# Fitting a nanobody to an ABC transporter-related protein

How can a binder cover exposed hydrophobic side chains without stranding the charged and polar groups among them? This site, on an ABC transporter-related protein from Methylobacterium, mixes leucine, phenylalanine and proline with histidine, glutamate and arginine. All structures and outcomes here come from a structural model and remain plausible but untested predictions.

Target sequence: MVAGLHARYGRRVVLADLTLPSIAPGRLTVVAGPNGAGKSTFLRALAGLVPVEGSLQLDGRELVGAPPAERAAQVAFMPQTLPQDLGFTVLEAVVHACRSGAARRPAAGEAVSRAAATLDRLGLATLADVPLDHLSGGQRQLTSLAQALVRRPRLLLLDEPLSALDLHHQHAVLTVLRSLTTEGTAVVVVLHDLGLAATWADRMIVIRNGVVAADGPPDAVLTSAILADVYGVTATIHRHADRSFSVAVSGVV

Starting nanobody: QVQLVESGGGLVQPGGSLRLSCAASGFSLSNVVIGWYRQAPGKQRELVARFFGFVLPFYADSVKGRFTISGDNAKNTVYLQMNSLKPEDTAVYYCNAKSFGVRYFFQTYSYWGQGTQVTVSS

The predicted pose of the binder on its target:
């Protein structure tokens, strides 16, 4: 449940009375919208990284005003921009994440085992001893996903996690996100590719100017009318026999 | 207040030994990358030895087999045992701790001590 959510950077209001039905466990929710619409601020608000007014509930628990450690135990957030490397190897970065923020810190051996399993799930096992600054951009993105996943969050928030990835790795990441939802994790991901977003999402949310412009199943949300109203483009939406979507832009409005 | 304090430097003859200590306050060393750097006059600061959470040590090639990094979690302290010292080991030795944020891995921290002088001379 998200009700009346307000957020600002200094005097700039970025979210203005944003209201949504609850984010459901076991669902892949894609957040879309034009640049500057408030997508990243919304994810940061869910993660407790920006001060917000209003109500935000996960599994019936209010998160606005909740202790930071309680939110960190339930919610993982992967930002679009990742920090400069700190002399960590891939394995060390994931072990660090495994041992951080938990109510009970796992023993080092347990944390190593969980980190290794998470890396293996993402195809990173052979890179475990590689320093982060020696990774390709795509490998660094996958390592950050491993850092987020190893805590086994109830809510996983991803801000443009595909931007540095080729088509092979984009599909691999989306497949992992789908498997997490099958296991009961709530996943919220910001994607810019509308066809990809609609193809993979259980729920699609379009944000414009800090408010919800559309929310629902992809076939109800991704329409020519929404593309005209929100993105200012004339477009045709194609629904293919394999249930995928594509968007063909033919002009501006 | 985060602080790293080095000690144990001094003057020693070639072939001798010293043990450096780095005591941390204001944060735990159990889940950070912590280690030793050195800077000789006119040279850039260089990594000597580091480990993560008191395990998984790495050593610069120039000190492998001679230097050992270790730690005492109960004292929140890291040590550098320096054996078979050579004149080229003469430098100011710095302790450094690096971490991702506890709550969010995209936040990062790096802290330095003030340094301790090691001089290897006849």
């Amino acid at each position: 449940m998200v009700a009346g959510l307000h957020a600002r950077y200094g005097r700039r209001v970025v979210l203005a009375d944003l209201t949504l039905p609850s984010i459901a466990p076991g669902r892949l929710t894609v957040v879309a919208g034009p640049n500057g619409a408030g997508k990243s601020t919304f994810l940061r608000a869910l993660a407790g990284l920006v001060p917000v007014e209003g109500s935000l509930q996960l599994d019936g628990r209010e998160l606005v005003g909740a202790p930071p450690a309680e939110r960190a135990a339930q919610v993982a957030f992967m930002p679009q921009t990742l920090p400069q490397d700190l002399g960590f190897t891939v394995l060390e970065a994931v072990v660090h994440a495994c041992r951080s923020g938990a109510a009970r810190r796992p023993a080092a051996g347990e944390a190593v085992s969980r980190a290794a399993a998470t890396l293996d799930r993402l195809g990173l096992a052979t890179l475990a001893d590689v320093p982060l600054d020696h990774l390709s951009g795509g490998q660094r993105q996958l390592t950050s996903l491993a850092q987020a996943l190893v805590r086994r969050p109830r809510l996983l928030l991803l801000d443009e996690p595909l931007s540095a990835l080729d088509l092979h790795h984009q599909h691999a990441v989306l497949t992992v996100l789908r498997s997490l939802t099958t296991e009961g994790t709530a996943v919220v991901v910001v994607l810019h590719d509308l066809g990809l977003a609609a193809t993979w999402a259980d729920r699609m949310i379009v944000i414009r100017n800090g408010v919800v412009a559309a929310d629902g199943p992809p076939d109800a949300v991704l329409t020519s009318a929404i593309l005209a109203d929100v993105y200012g483009v004339t477009a045709t939406i194609h629904r293919h026999a394999d249930r995928s979507f594509s968007v063909a832009v033919s002009g501006v409005v | 207040q985060v602080q790293l304090v080095e000690s144990g430097g001094g003057l020693v003859q070639p072939g001798g030994s010293l043990r450096l200590s780095c005591a941390a306050s204001g944060f735990s060393l159990s889940n950070v990358v912590i280690g030793w750097y050195r800077q000789a006059p006119g040279k850039q600061r260089e990594l000597v030895a580091r480990f993560f959470g008191f395990v998984l040590p790495f050593y610069a090639d120039s000190v492998k087999g001679r230097f050992t990094i270790s730690g005492d979690n109960a004292k929140n302290t890291v040590y550098l045992q320096m054996n078979s010292l050579k004149p080229e080991d003469t430098a100011v030795y710095y302790c450094n701790a690096k971490s991702f944020g506890v709550r969010y891995f995209f936040q990062t921290y790096s802290y330095w001590g003030q340094g301790t002088q090691v001089t290897v001379s006849s």

Numbering runs sequentially along each chain, without an antibody scheme. Edits always refer to the binder, and each candidate is compared with the reference, the best design so far.

## Candidate 1: S99G + F106K

In CDR3, S99 hydrogen-bonds to target H96, while F106 rests on target L49, F77 and P79. The pair is predicted to be severely damaging, and the starting design remains the reference. No reliable binding arrangement emerges. Glycine lacks the hydroxyl and lysine brings charge to a nonpolar patch, so either could be responsible.

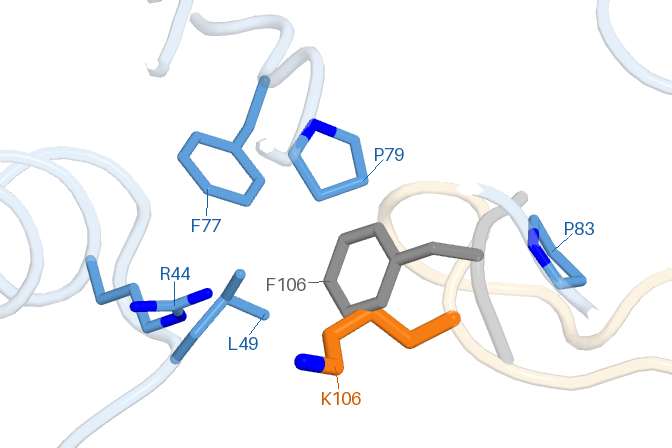
F106K, with the old side chain gray, the new one orange, and target residues including L49, F77 and P79 blue. Dashes in these pictures mark polar contacts in a single prediction; the discussion ignores those that don't recur across predictions.

## Candidate 2: V102Q + Y104F

In CDR3, V102 makes a backbone hydrogen bond to target R151. Y104 hydrogen-bonds to the backbone of target A47 and lies against target L49. The result is a better predicted binder, and both edits enter the reference.

F104 contacts target A47 and L49, while Q102 only grazes target S100, G101, R105 and R151. The ring at 104 appears sufficient without its hydroxyl, but these contacts do not clearly explain the gain.

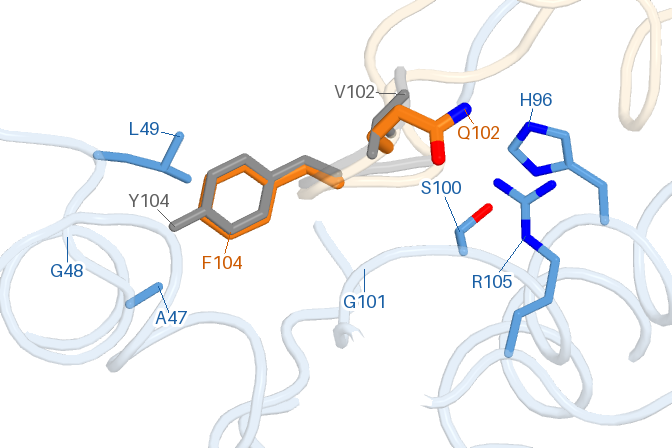
V102Q + Y104F near target A47, L49, S100 and R105.

## Candidate 3: Q102T + R103W

Q102 has only glancing contacts. Its neighbor R103 hydrogen-bonds to the backbone of target A47 and touches target P68. Predicted binding is far poorer, so the reference stands. Without a dependable pose, the effect of threonine's branching cannot be separated from that of tryptophan's bulk.

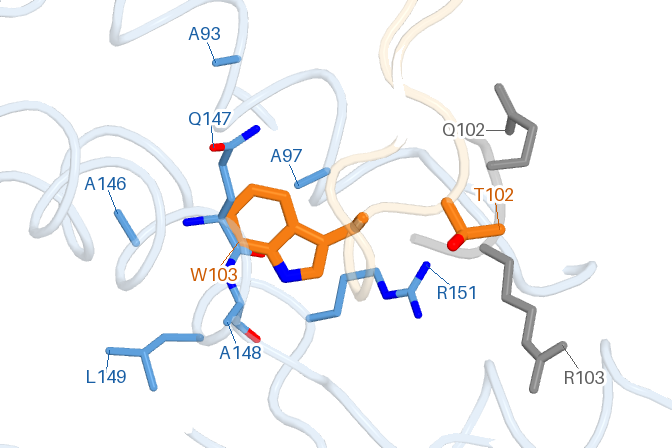
Q102T + R103W laid onto the reference pose, near target Q147, A148 and R151.

## Candidate 4: N31T + F106I

N31, in CDR1, lies against target H96 and R99, hydrogen-bonding to the target's H96 backbone and S100. F106 covers target L49, F77 and P79. These edits are predicted to be highly damaging and are dropped. The new contacts are uncertain, but threonine may miss the amide's hydrogen bonds, and isoleucine may cover less surface than a ring.

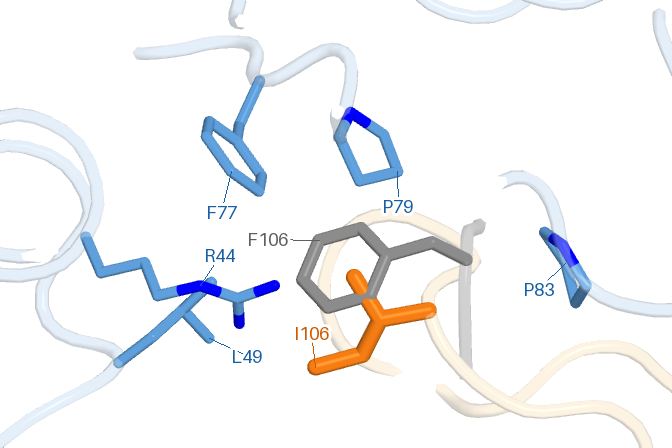
F106I beside target L49, F77 and P79.

## Candidate 5: F100Q + Q102T

F100, in CDR3, nestles among target L86, F88, A93, H96 and L132, with a backbone hydrogen bond to that histidine. Q102 is peripheral. This candidate is a much poorer predicted binder and is set aside. It has no convincing pose, perhaps because polar glutamine suits the largely hydrophobic pocket badly, though Q102T may contribute.

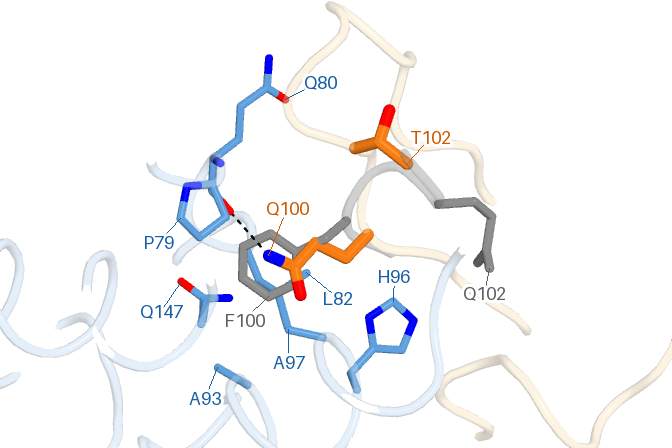
F100Q + Q102T near target A93, H96 and Q147.

## Candidate 6: F100Q + R103W

F100 occupies that same pocket, and R103 reaches target A47 and P68. The predicted damage is large, leaving the reference unchanged. The model cannot place this binder reliably. Losing the ring at 100 is again a plausible cause, though it is not isolated.

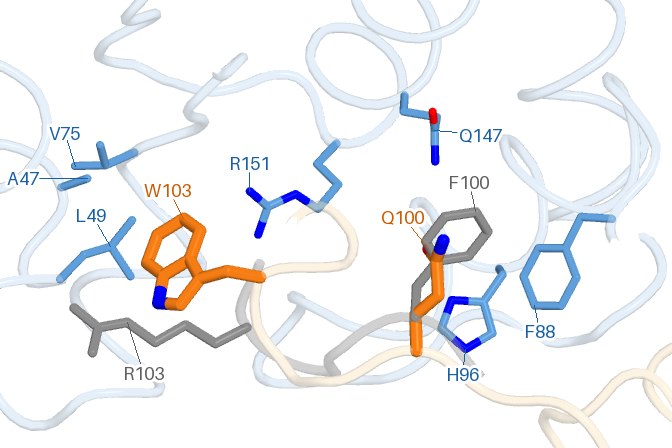
F100Q + R103W near target A47, F88, H96 and R151.

## Candidate 7: N31L + Q102Y

N31 supplies hydrogen bonds to target H96 and S100, and Q102 skims the loop carrying that serine. The combination is predicted to be strongly damaging and is discarded. No trustworthy contacts result. Leucine's side chain cannot hydrogen-bond, and tyrosine may crowd the loop.

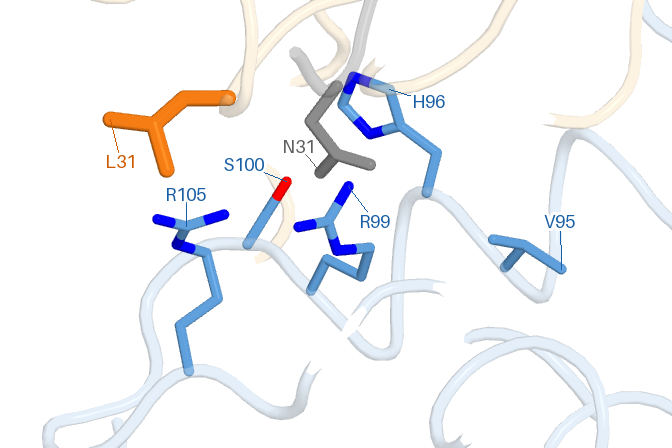
N31L beside target H96, R99 and S100.

## Candidate 8: R103W + F105R

R103 meets target A47 and P68, while F105, also in CDR3, sits against target M78, S144, Q147 and A148. A far poorer predicted binder results, and the reference holds. Its placement is uncertain, but burying arginine against this uncharged patch could be costly.

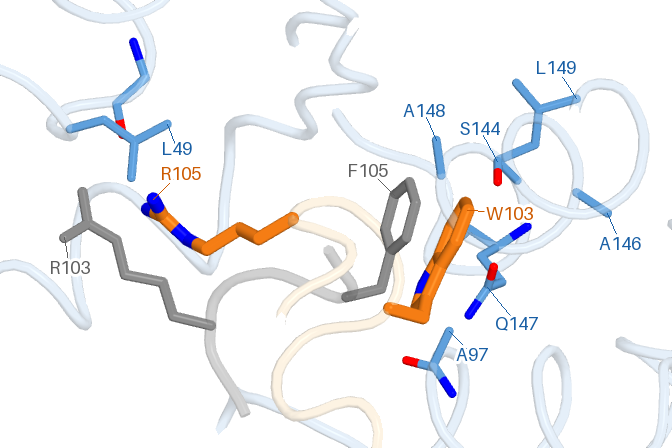
R103W + F105R laid onto the reference pose, near target L49, S144 and Q147.

## Candidate 9: F52L + L56V

In CDR2, F52 lies across target F88, E92, V95 and H96, while L56 just brushes target E92. Together the edits are predicted to be very damaging, and neither is kept. No clear pose is found. Both residues stay hydrophobic, suggesting that size or shape also matters.

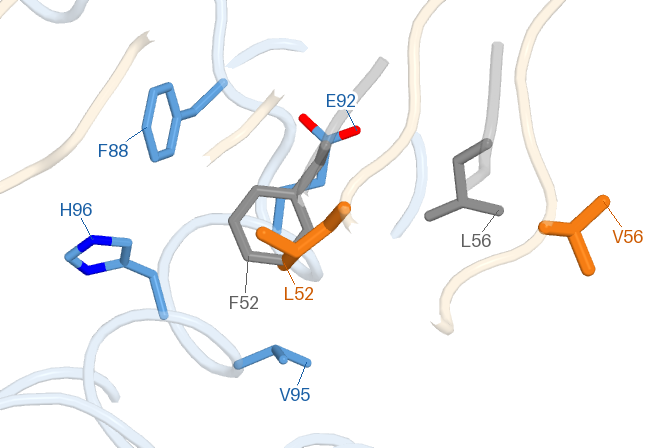
F52L + L56V near target F88, E92, V95 and H96.

## Candidate 10: F52L + F100Q

Binder F52 and F100 both press on target F88 and H96. Predicted binding falls far below that of the reference, which stays. The geometry is unresolved, but removing both rings plausibly dismantles an aromatic cluster spanning the interface.

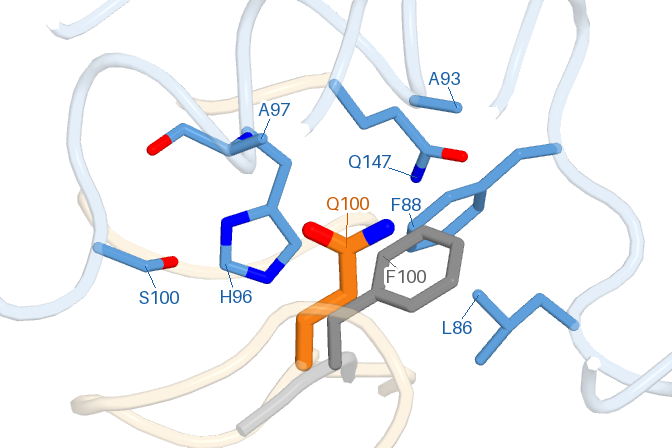
F100Q among target L86, F88, A93 and H96.

## Candidate 11: F52H + F105H

F52 contacts the target surface around F88 and H96, and F105 the one around M78 and A148. The change is predicted to be severely damaging and is not retained. The binder finds no dependable position. Histidine keeps a flat ring but may be too small or polar at one or both sites.

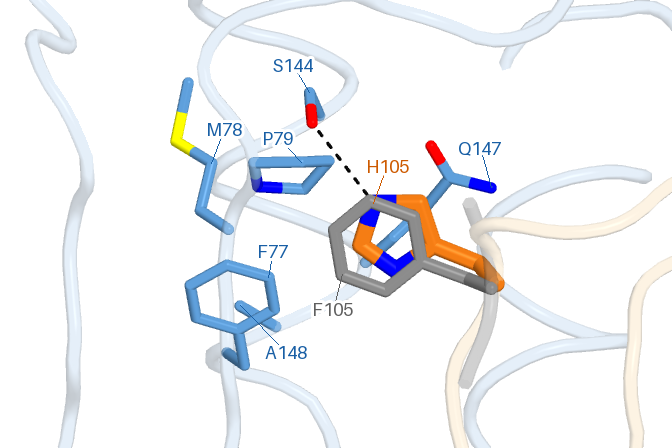
F105H beside target M78, S144, Q147 and A148.

## Candidate 12: V33L + G53L

V33, in CDR1, touches target F88, whereas G53, in CDR2, has no consistent target contact. The pair is predicted to be advantageous, and this candidate becomes the reference.

L33 covers target G87 as well as F88, and L53 reaches target R99 and A108. Binder N31 also gains a backbone hydrogen bond to target H96. The larger side chains probably fill spare room beside existing contacts, although neither can be credited alone.

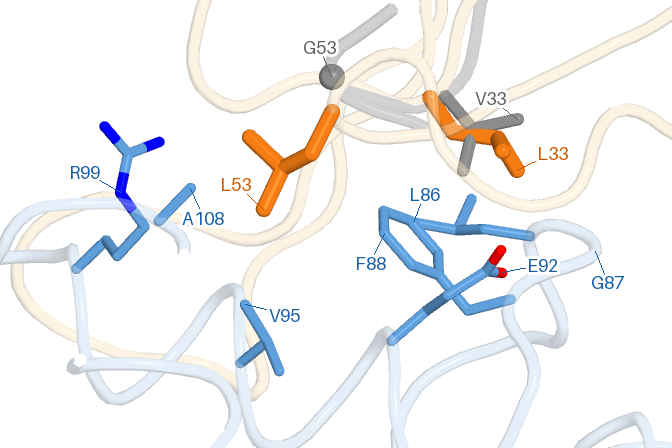
V33L + G53L near target G87, F88, R99 and A108.

## Candidate 13: S30D + R103W

S30, in CDR1, hydrogen-bonds to target R105 and, through its backbone, to target R99. R103 now lies on target P68 and A72, with its backbone bonded to target R151. The edits are predicted to be tolerated, with essentially no change, so the reference is kept.

Both backbone bonds persist. D30 forms salt bridges with target R99 and R105, and W103 spreads over target P68, A69, A72, G101 and A102. The cost of desolvating charges may offset the added contacts. Earlier losses involving R103W may therefore reflect its partner edits, although the reference has since changed.

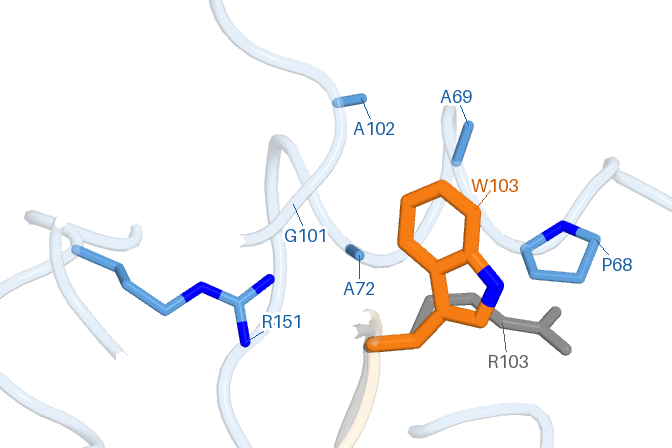
R103W near target P68, A69, A72 and R151.

## Candidate 14: F100Q + G101P

F100 sits among target L86, F88, A93 and H96, while binder G101 lightly touches target H96 and S100. This is a much poorer predicted binder, and neither edit is adopted. No reliable pose remains. Besides the loss of the ring, proline may restrict a backbone shape that CDR3 needs.

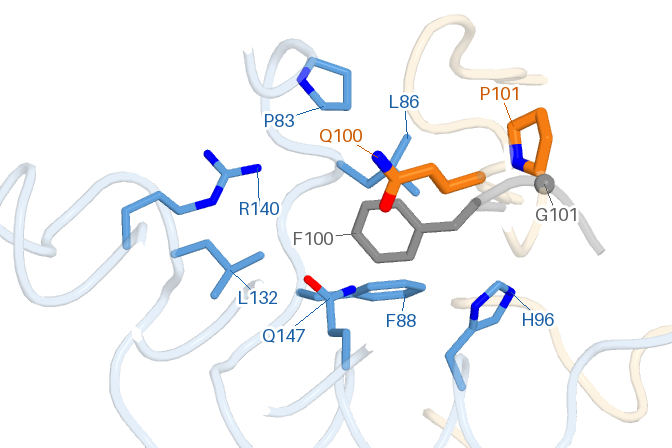
F100Q + G101P near target L86, F88 and H96.

## The resulting design

Candidate 12 is the best overall. Carrying V33L + G53L + V102Q + Y104F, it is a far better predicted binder than the start, with a confidently modelled interface. Here binder Q102 rests on target S100 and hydrogen-bonds to target G101 and R105.

Final sequence: QVQLVESGGGLVQPGGSLRLSCAASGFSLSNVLIGWYRQAPGKQRELVARFFLFVLPFYADSVKGRFTISGDNAKNTVYLQMNSLKPEDTAVYYCNAKSFGQRFFFQTYSYWGQGTQVTVSS

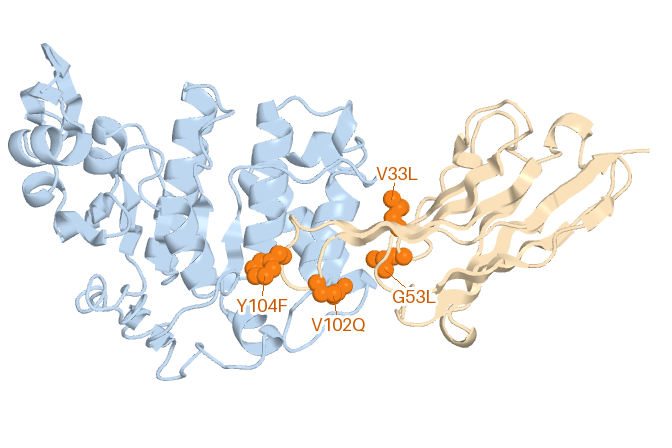
The final complex, with the target pale blue, the binder pale orange and the side chains of V33L + G53L + V102Q + Y104F as orange spheres.

## What this target wants from a binder

The predictions favor an interface carried by phenylalanines: binder F52 and F100 around target F88 and H96, F105 against target M78 and A148, and F104 and F106 around target L49. Leucines at binder positions 33 and 53 together extend this packing.

They also favor keeping the polar partners: binder N31 and S99 for target H96, R50 for the salt bridge to target E92, and Q102 for the loop around target S100. Binder positions 30 and 103 appear more permissive, retaining their backbone bonds with different side chains.

Combinations that put smaller, polar or charged residues at binder 52, 100, 105 or 106, or remove the amide at 31, are predicted to be damaging and are best avoided. Because every edit comes paired with another, each position's individual role remains an inference.